The target, a DUF4351 domain-containing protein from the Bacteroidota/Chlorobiota group: MPYITSIEQLGFNRGLQQGIEQGIEKGMQQGIEKGMQQGIEKGIEQGLQQLRSVVPMLLTAKFGELPEDVLTKVQSIREPEMLSQLSLRVMTSASLHDFMQFFPND

The starting design, an 81-residue minibinder: SESFAETLVRIFQLAENNPERAEAAEDFLARYARILRRFREAAERVRDSASEEDKKELKELADLLKEQQKEAEDLLEAFSQ

A model of the two together, with the target as the first chain:
Amino acid sequence: MPYITSIEQLGFNRGLQQGIEQGIEKGMQQGIEKGMQQGIEKGIEQGLQQLRSVVPMLLTAKFGELPEDVLTKVQSIREPEMLSQLSLRVMTSASLHDFMQFFPND
Amino acid sequence: SESFAETLVRIFQLAENNPERAEAAEDFLARYARILRRFREAAERVRDSASEEDKKELKELADLLKEQQKEAEDLLEAFSQ
């Protein structure tokens, strides 16, 4: 299927798809559960890492700078919807200072 | 080749100062994040219970994530003319 190959050139999609296919098809039997769990976990982590990279990339593109603590804080976020909200707030912020007001506190 | 994150960034850059594009980009990103969260939650249920219903949902969500990534490419193309 052509859309599968176009999606697989993205590292996130390949890892996600491979883990699911390996795990579901093999995990219906015996000890394949480990392969499925590992592939799914890698796909989730790769998907989260893609979302995590969007916030710093947008900040650099829009404001020309990136506070170093943003990278550390973003790497700790596991909620995809929080990452999407942060990306959207970059778009609506007039300045880096305004954006940092919405950044979650630890 | 561009990553998914790079595609998203270009979508948002091309949506700057364009309210219709901004709404479409916002809707897409919110939907993608929701599907990824549901995928993670389904994966956790499959790990714990391995029910056939949870395995089916996990596969459906994986297929949806693949479709969302293609939709991002289509959205970028539409914004780029």

The site was helical and largely hydrophobic. Binder helix 1 lay against target Gln50, Val54, Met57, Leu58 and Met91. Helix 2 covered target Ile44, Leu48, Leu51, Pro80 and Leu88 and formed salt bridges to Glu41 and Glu81, while helix 3 reached target Ile40. All structures and outcomes were computed, and none was tested experimentally.

## Trial 1

The replacements were p.Ala5Gly and p.Arg40Met. Binder Ala5 touched target Gln50, while Arg40 met target Ile44 and hydrogen-bonded to the backbone of Arg78. The change was predicted to be neutral, so the starting design remained the current lead. Met40 fitted against target Ile44, Leu48 and Pro80, but Gly5 made little contact. A gain and a loss may have cancelled.

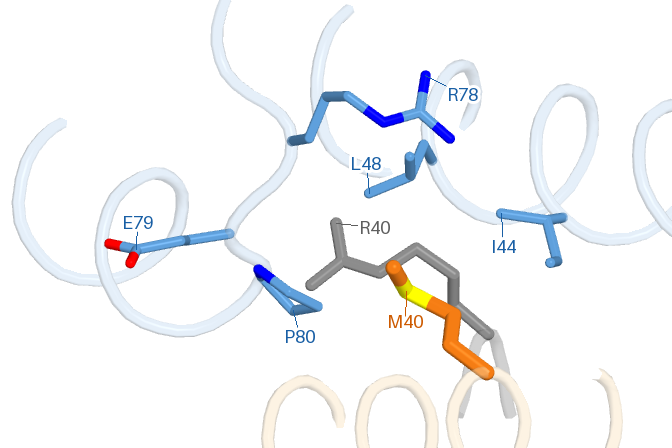
p.Arg40Met (old side chain gray, new orange) with target Ile44, Leu48, Arg78 and Pro80 (blue). Throughout, dashed lines are the polar contacts of just the one model drawn; some don't hold up in repeat predictions, and the text doesn't count them.

## Trial 2

This trial paired p.Glu2Leu with p.Gln69Glu. Binder Glu2, in a loop, had no stable partner, and Gln69 on helix 3 grazed target Phe12 and Asn13. The variant was predicted to bind more weakly than the current lead. It docked differently, with neither new residue making substantial contact, so the cause was unclear.

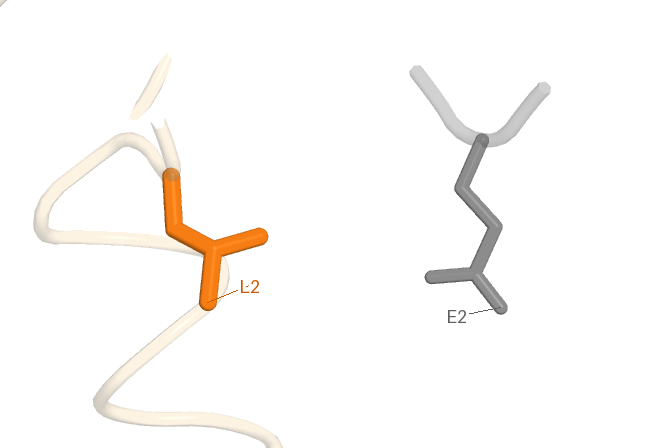
p.Glu2Leu, with no target residue near enough to draw.

## Trial 3

On helix 1, p.Phe4Trp and p.Glu6Met changed residues resting on target Gln50 and Met57, respectively. They left the modelled hold much looser. The binder shifted, yet both positions kept their partners, leaving the loss unexplained.

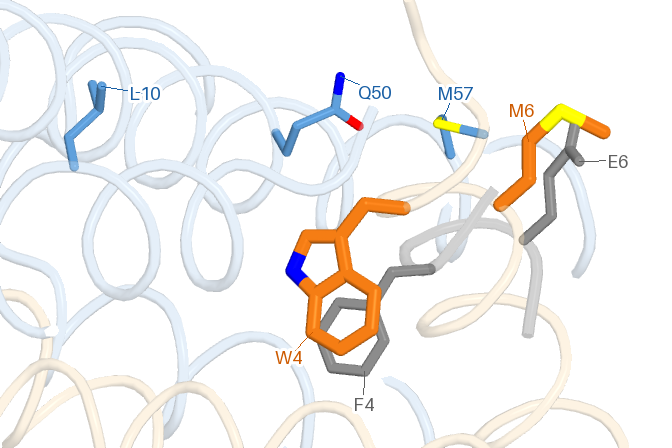
p.Phe4Trp and p.Glu6Met with target Gln50 and Met57.

## Trial 4

On helix 2, p.Glu26Ala accompanied p.Arg40Met. Binder Glu26 lay against target Leu88, and Arg40 sat near the like charge of target Arg78. The result was a better predicted binder, which became the current lead.

Ala26 kept target Leu88, Met40 met target Ile44, Leu48 and Pro80, and binder Ala22 gained target Met91. Removing charges from hydrophobic surfaces plausibly lowered the cost of shedding water, and methionine would also avoid repulsion from target Arg78. Neither replacement was tested alone.

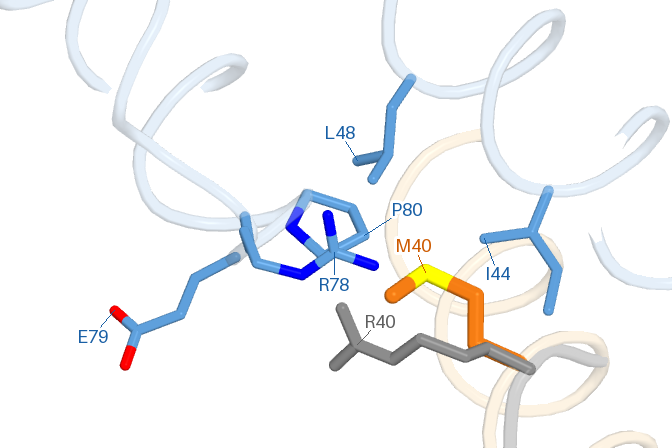
p.Arg40Met with target Ile44, Leu48, Arg78 and Pro80.

## Trial 5

Next came p.Met40Leu and p.Ala43Phe. Both old residues touched target Ile44, and Met40 also reached target Leu48 and Pro80. Computed binding was weaker than for the current lead. Phe43 added target Ile40, but Leu40 lost target Leu48, and several distant contacts disappeared. Leucine's shorter reach or the ring's bulk may have unsettled the fit.

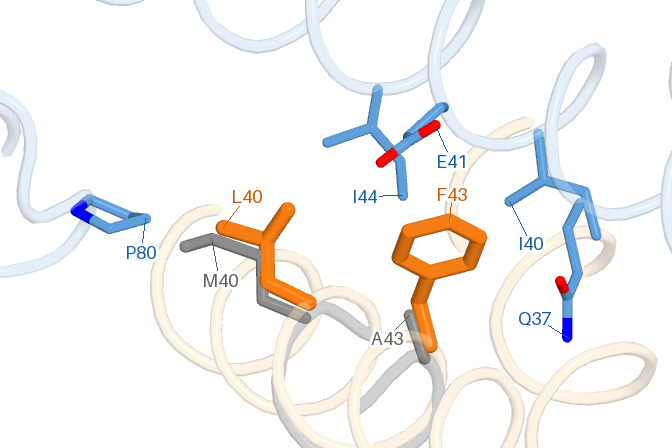
p.Met40Leu and p.Ala43Phe with target Ile40, Ile44 and Pro80.

## Trial 6

The replacements p.Ala33Leu and p.Ala43Ile enlarged two helix 2 alanines, the first facing target Pro80 and Glu81, the second target Ile44. The predicted hold became far looser, and no reliable binding pose emerged. One or both positions probably lacked room for a branched side chain.

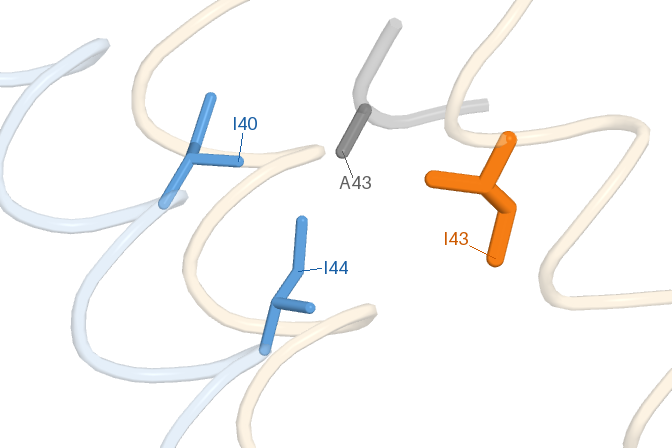
p.Ala43Ile, overlaid on the earlier pose, with target Ile40 and Ile44.

## Trial 7

This trial combined p.Phe12Trp and p.Arg47Tyr. Binder Phe12 sat among target Leu58, Ser87, Leu88 and Met91, while Arg47 touched target Gln37 and formed a salt bridge with Glu41. The prediction was a far worse binder, whose placement was uncertain. Tryptophan may have crowded its site, and tyrosine could not supply the salt bridge.

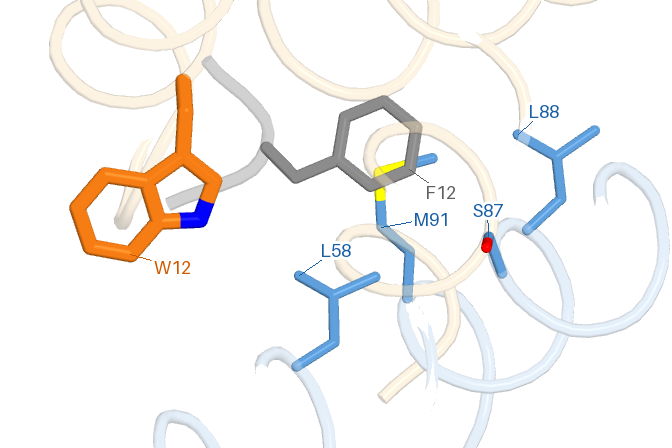
p.Phe12Trp, overlaid on the earlier pose, with target Leu58, Ser87, Leu88 and Met91.

## Trial 8

Helix 2 received p.Arg37His and p.Phe39Tyr. Binder Arg37 touched target Pro80 and paired with Glu81, while Phe39 leaned on target Ile44. The variant was expected to bind about as strongly as the current lead and was not kept. His37 hydrogen-bonded to target Glu81 and Tyr39 retained target Ile44, suggesting that each could do its predecessor's job.

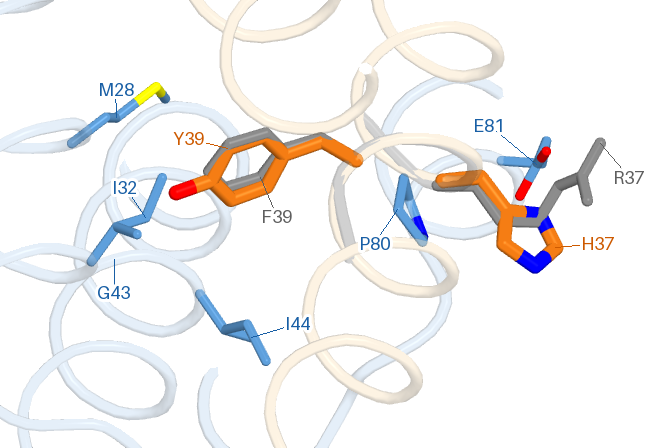
p.Arg37His and p.Phe39Tyr with target Ile44, Pro80 and Glu81.

## Trial 9

The replacements were p.Phe12Tyr and p.Leu58Arg. Binder Phe12 occupied the patch around target Met91, and binder Leu58, on helix 3, touched target Ile40. The pair left the computed hold far looser, with no dependable pose. A hydroxyl or a charge was probably costly to bury against these nonpolar surfaces.

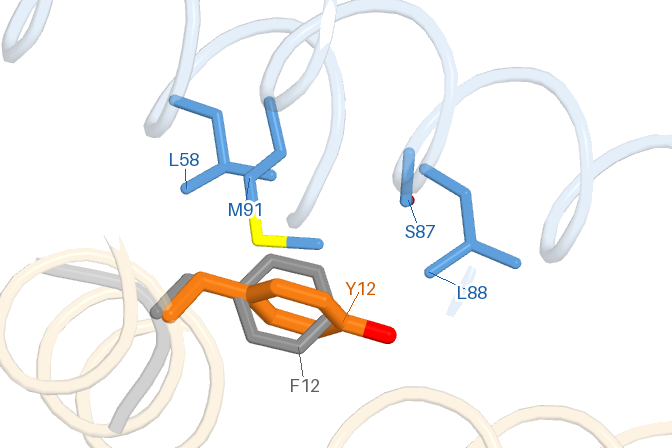
p.Phe12Tyr, overlaid on the earlier pose, with target Leu58, Ser87, Leu88 and Met91.

## Trial 10

Here p.Ala42Val joined p.Arg47Ala. Binder Ala42 had no consistent partner, whereas Arg47 engaged target Gln37 and Glu41. This made a worse predicted binder. Val42 stayed out of contact, Ala47 met target Ile4, and binder Phe39 and Leu58 left target Ile44 and Ile40 for Met28 and Ile32. Losing the salt bridge may have let this region slip.

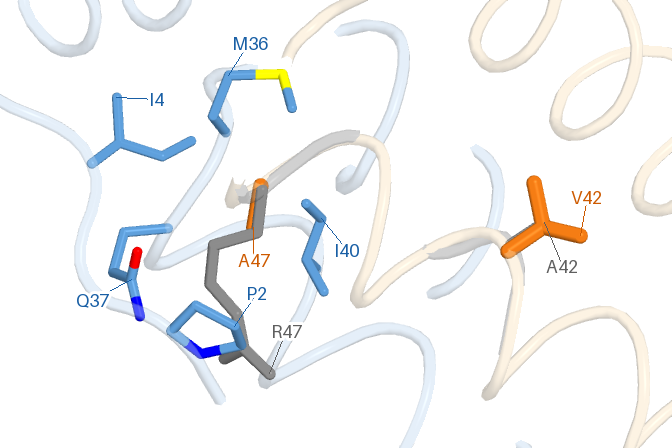
p.Arg47Ala and p.Ala42Val with target Ile4, Gln37 and Ile40.

## Trial 11

On helix 1, p.Phe4Leu and p.Phe12Val removed two aromatic rings. Binder Phe4 touched target Gln50, and Phe12 touched target Leu58, Ser87, Leu88 and Met91. The variant was predicted to bind more strongly and became the current lead.

Leu4 added a backbone hydrogen bond to target Gln50, while Val12 kept target Leu58 and Met91. As the binder shifted, its Val9 gained target Val54 and its Glu16 gained target Met91, though some other contacts lapsed. Smaller hydrophobic side chains may have seated helix 1 better, but their separate contributions were unknown.

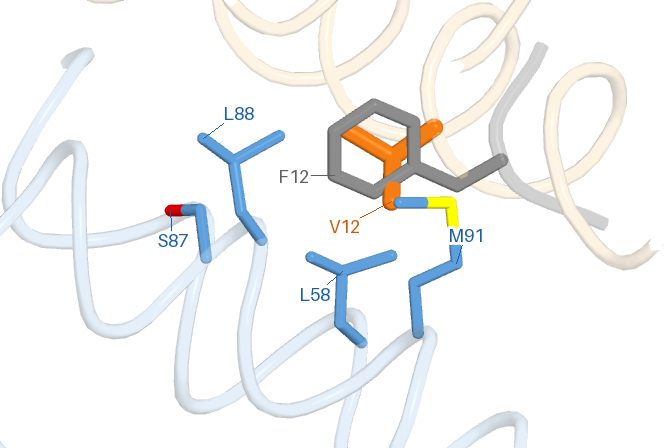
p.Phe12Val with target Leu58, Ser87, Leu88 and Met91.

## Trial 12

The replacements p.Ala5Gly and p.Phe39Tyr altered residues touching target Gln50 and Ile44, respectively. They loosened the modelled hold relative to the current lead. Tyr39 kept its partner, while Gly5 retained a backbone hydrogen bond to target Gln50 but no longer nestled against it. The missing methyl may have mattered, although each replacement had earlier appeared in a neutral pair.

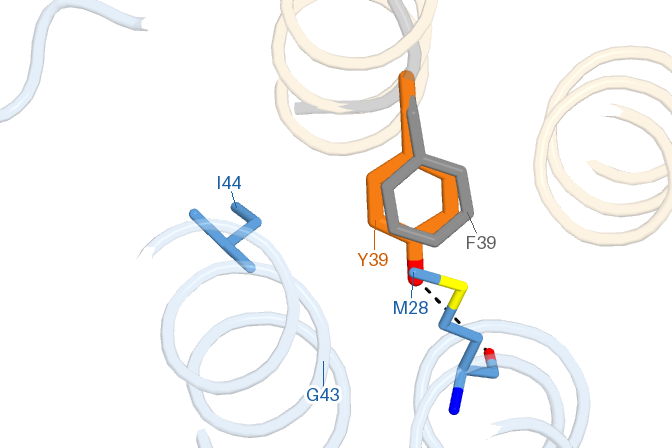
p.Phe39Tyr with target Met28, Gly43 and Ile44.

## Trial 13

Next, p.Ala5Gly came with p.Ala30Asn. Binder Ala5 rested on target Gln50, and Ala30 on helix 2 only brushed target Ser84. The predicted effect was roughly neutral, and the current lead stayed. Asn30 hydrogen-bonded to target Ser84 and Gln85, perhaps offsetting the packing lost at Gly5.

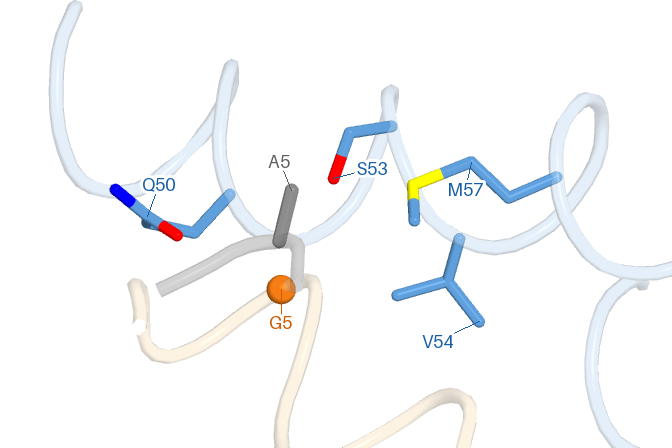
p.Ala5Gly with target Gln50, Ser53, Val54 and Met57.

## Trial 14

This trial joined p.Ala5Gly, facing target Gln50, with p.Ile35Thr on helix 2, where isoleucine had no lasting target contact. Predicted binding was far weaker, and the binder could not be placed reliably. Since Gly5 had been tolerated in some pairs, threonine or the combination may have destabilized the binder's own fold.

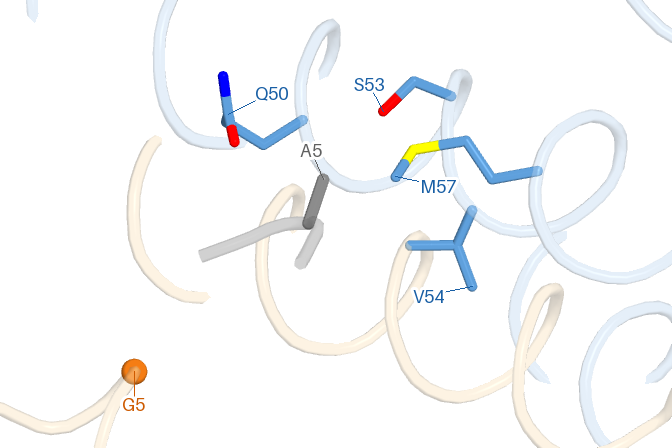
p.Ala5Gly, overlaid on the earlier pose, with target Gln50, Ser53, Val54 and Met57.

## Trial 15

The replacements were p.Leu8Asp and p.Ala25Asp. Binder Leu8 lay on target Val54, and Ala25 skimmed target Leu88. The expected hold became much looser, without a trustworthy pose. Both carboxylates would have faced hydrophobic residues, and aspartate also forms helices poorly, so either effect could have contributed.

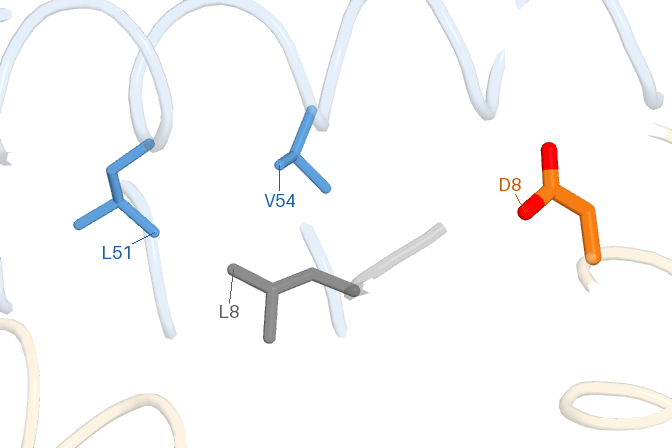
p.Leu8Asp, overlaid on the earlier pose, with target Leu51 and Val54.

## Trial 16

Here p.Val9Ala accompanied p.Ala33Tyr. Binder Val9 touched target Val54, Met57 and Leu58, while Ala33 faced target Pro80 and Glu81. The computation indicated a far worse binder with no well-defined placement. Alanine probably gave up hydrophobic contact, and tyrosine may have crowded target Pro80, as leucine might have in trial 6.

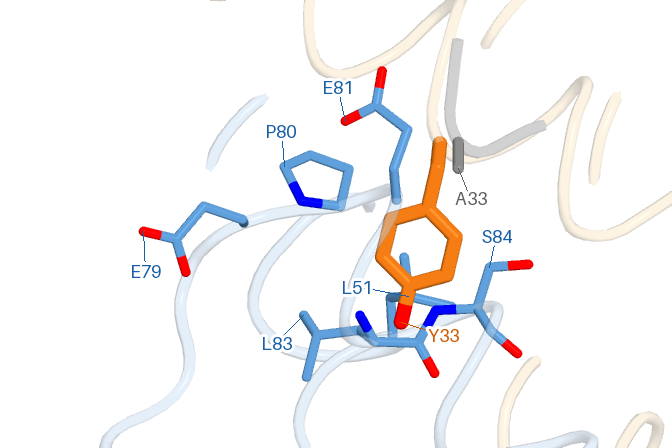
p.Ala33Tyr, overlaid on the earlier pose, with target Leu51, Pro80 and Glu81.

## The design and its site

The best design came from trial 11 and carried p.Phe4Leu, p.Phe12Val, p.Glu26Ala and p.Arg40Met: SESLAETLVRIVQLAENNPERAEAAADFLARYARILRRFMEAAERVRDSASEEDKKELKELADLLKEQQKEAEDLLEAFSQ

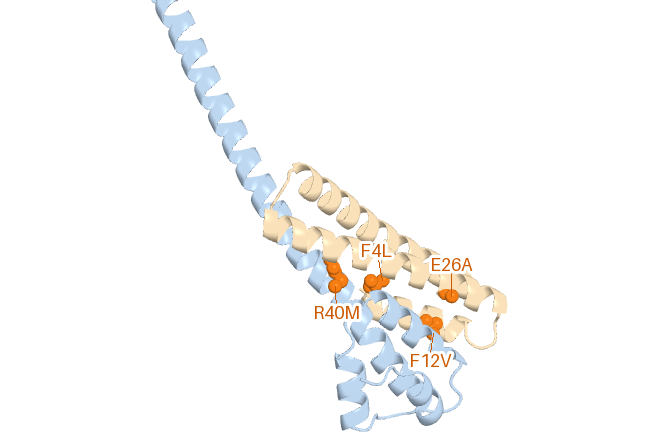
The final complex, target pale blue and binder pale orange, with replaced side chains as orange spheres.

The predictions favored a hydrophobic face of modestly sized side chains, although paired replacements made each positional preference tentative. On helix 1, Leu4 and Ala5 met target Gln50, while aliphatic Leu8, Val9 and Val12 covered target Val54, Met57, Leu58 and Met91. On helix 2, nonpolar Ala26 and Leu29 suited target Leu88, small Ala33 and Ala43 fitted target Pro80 and Ile44, and longer Leu36 and Met40 reached target Leu48. Binder Phe39 and Leu58 covered target Ile44 and Ile40. Charges were accommodated where they had partners, binder Glu16 with target Lys62 and binder Arg37 with target Glu81.

The predictions disfavored pairs that enlarged binder positions 4, 12, 33 or 43, put charge at 8, 25 or 58, or removed Val9, Ile35 or Arg47.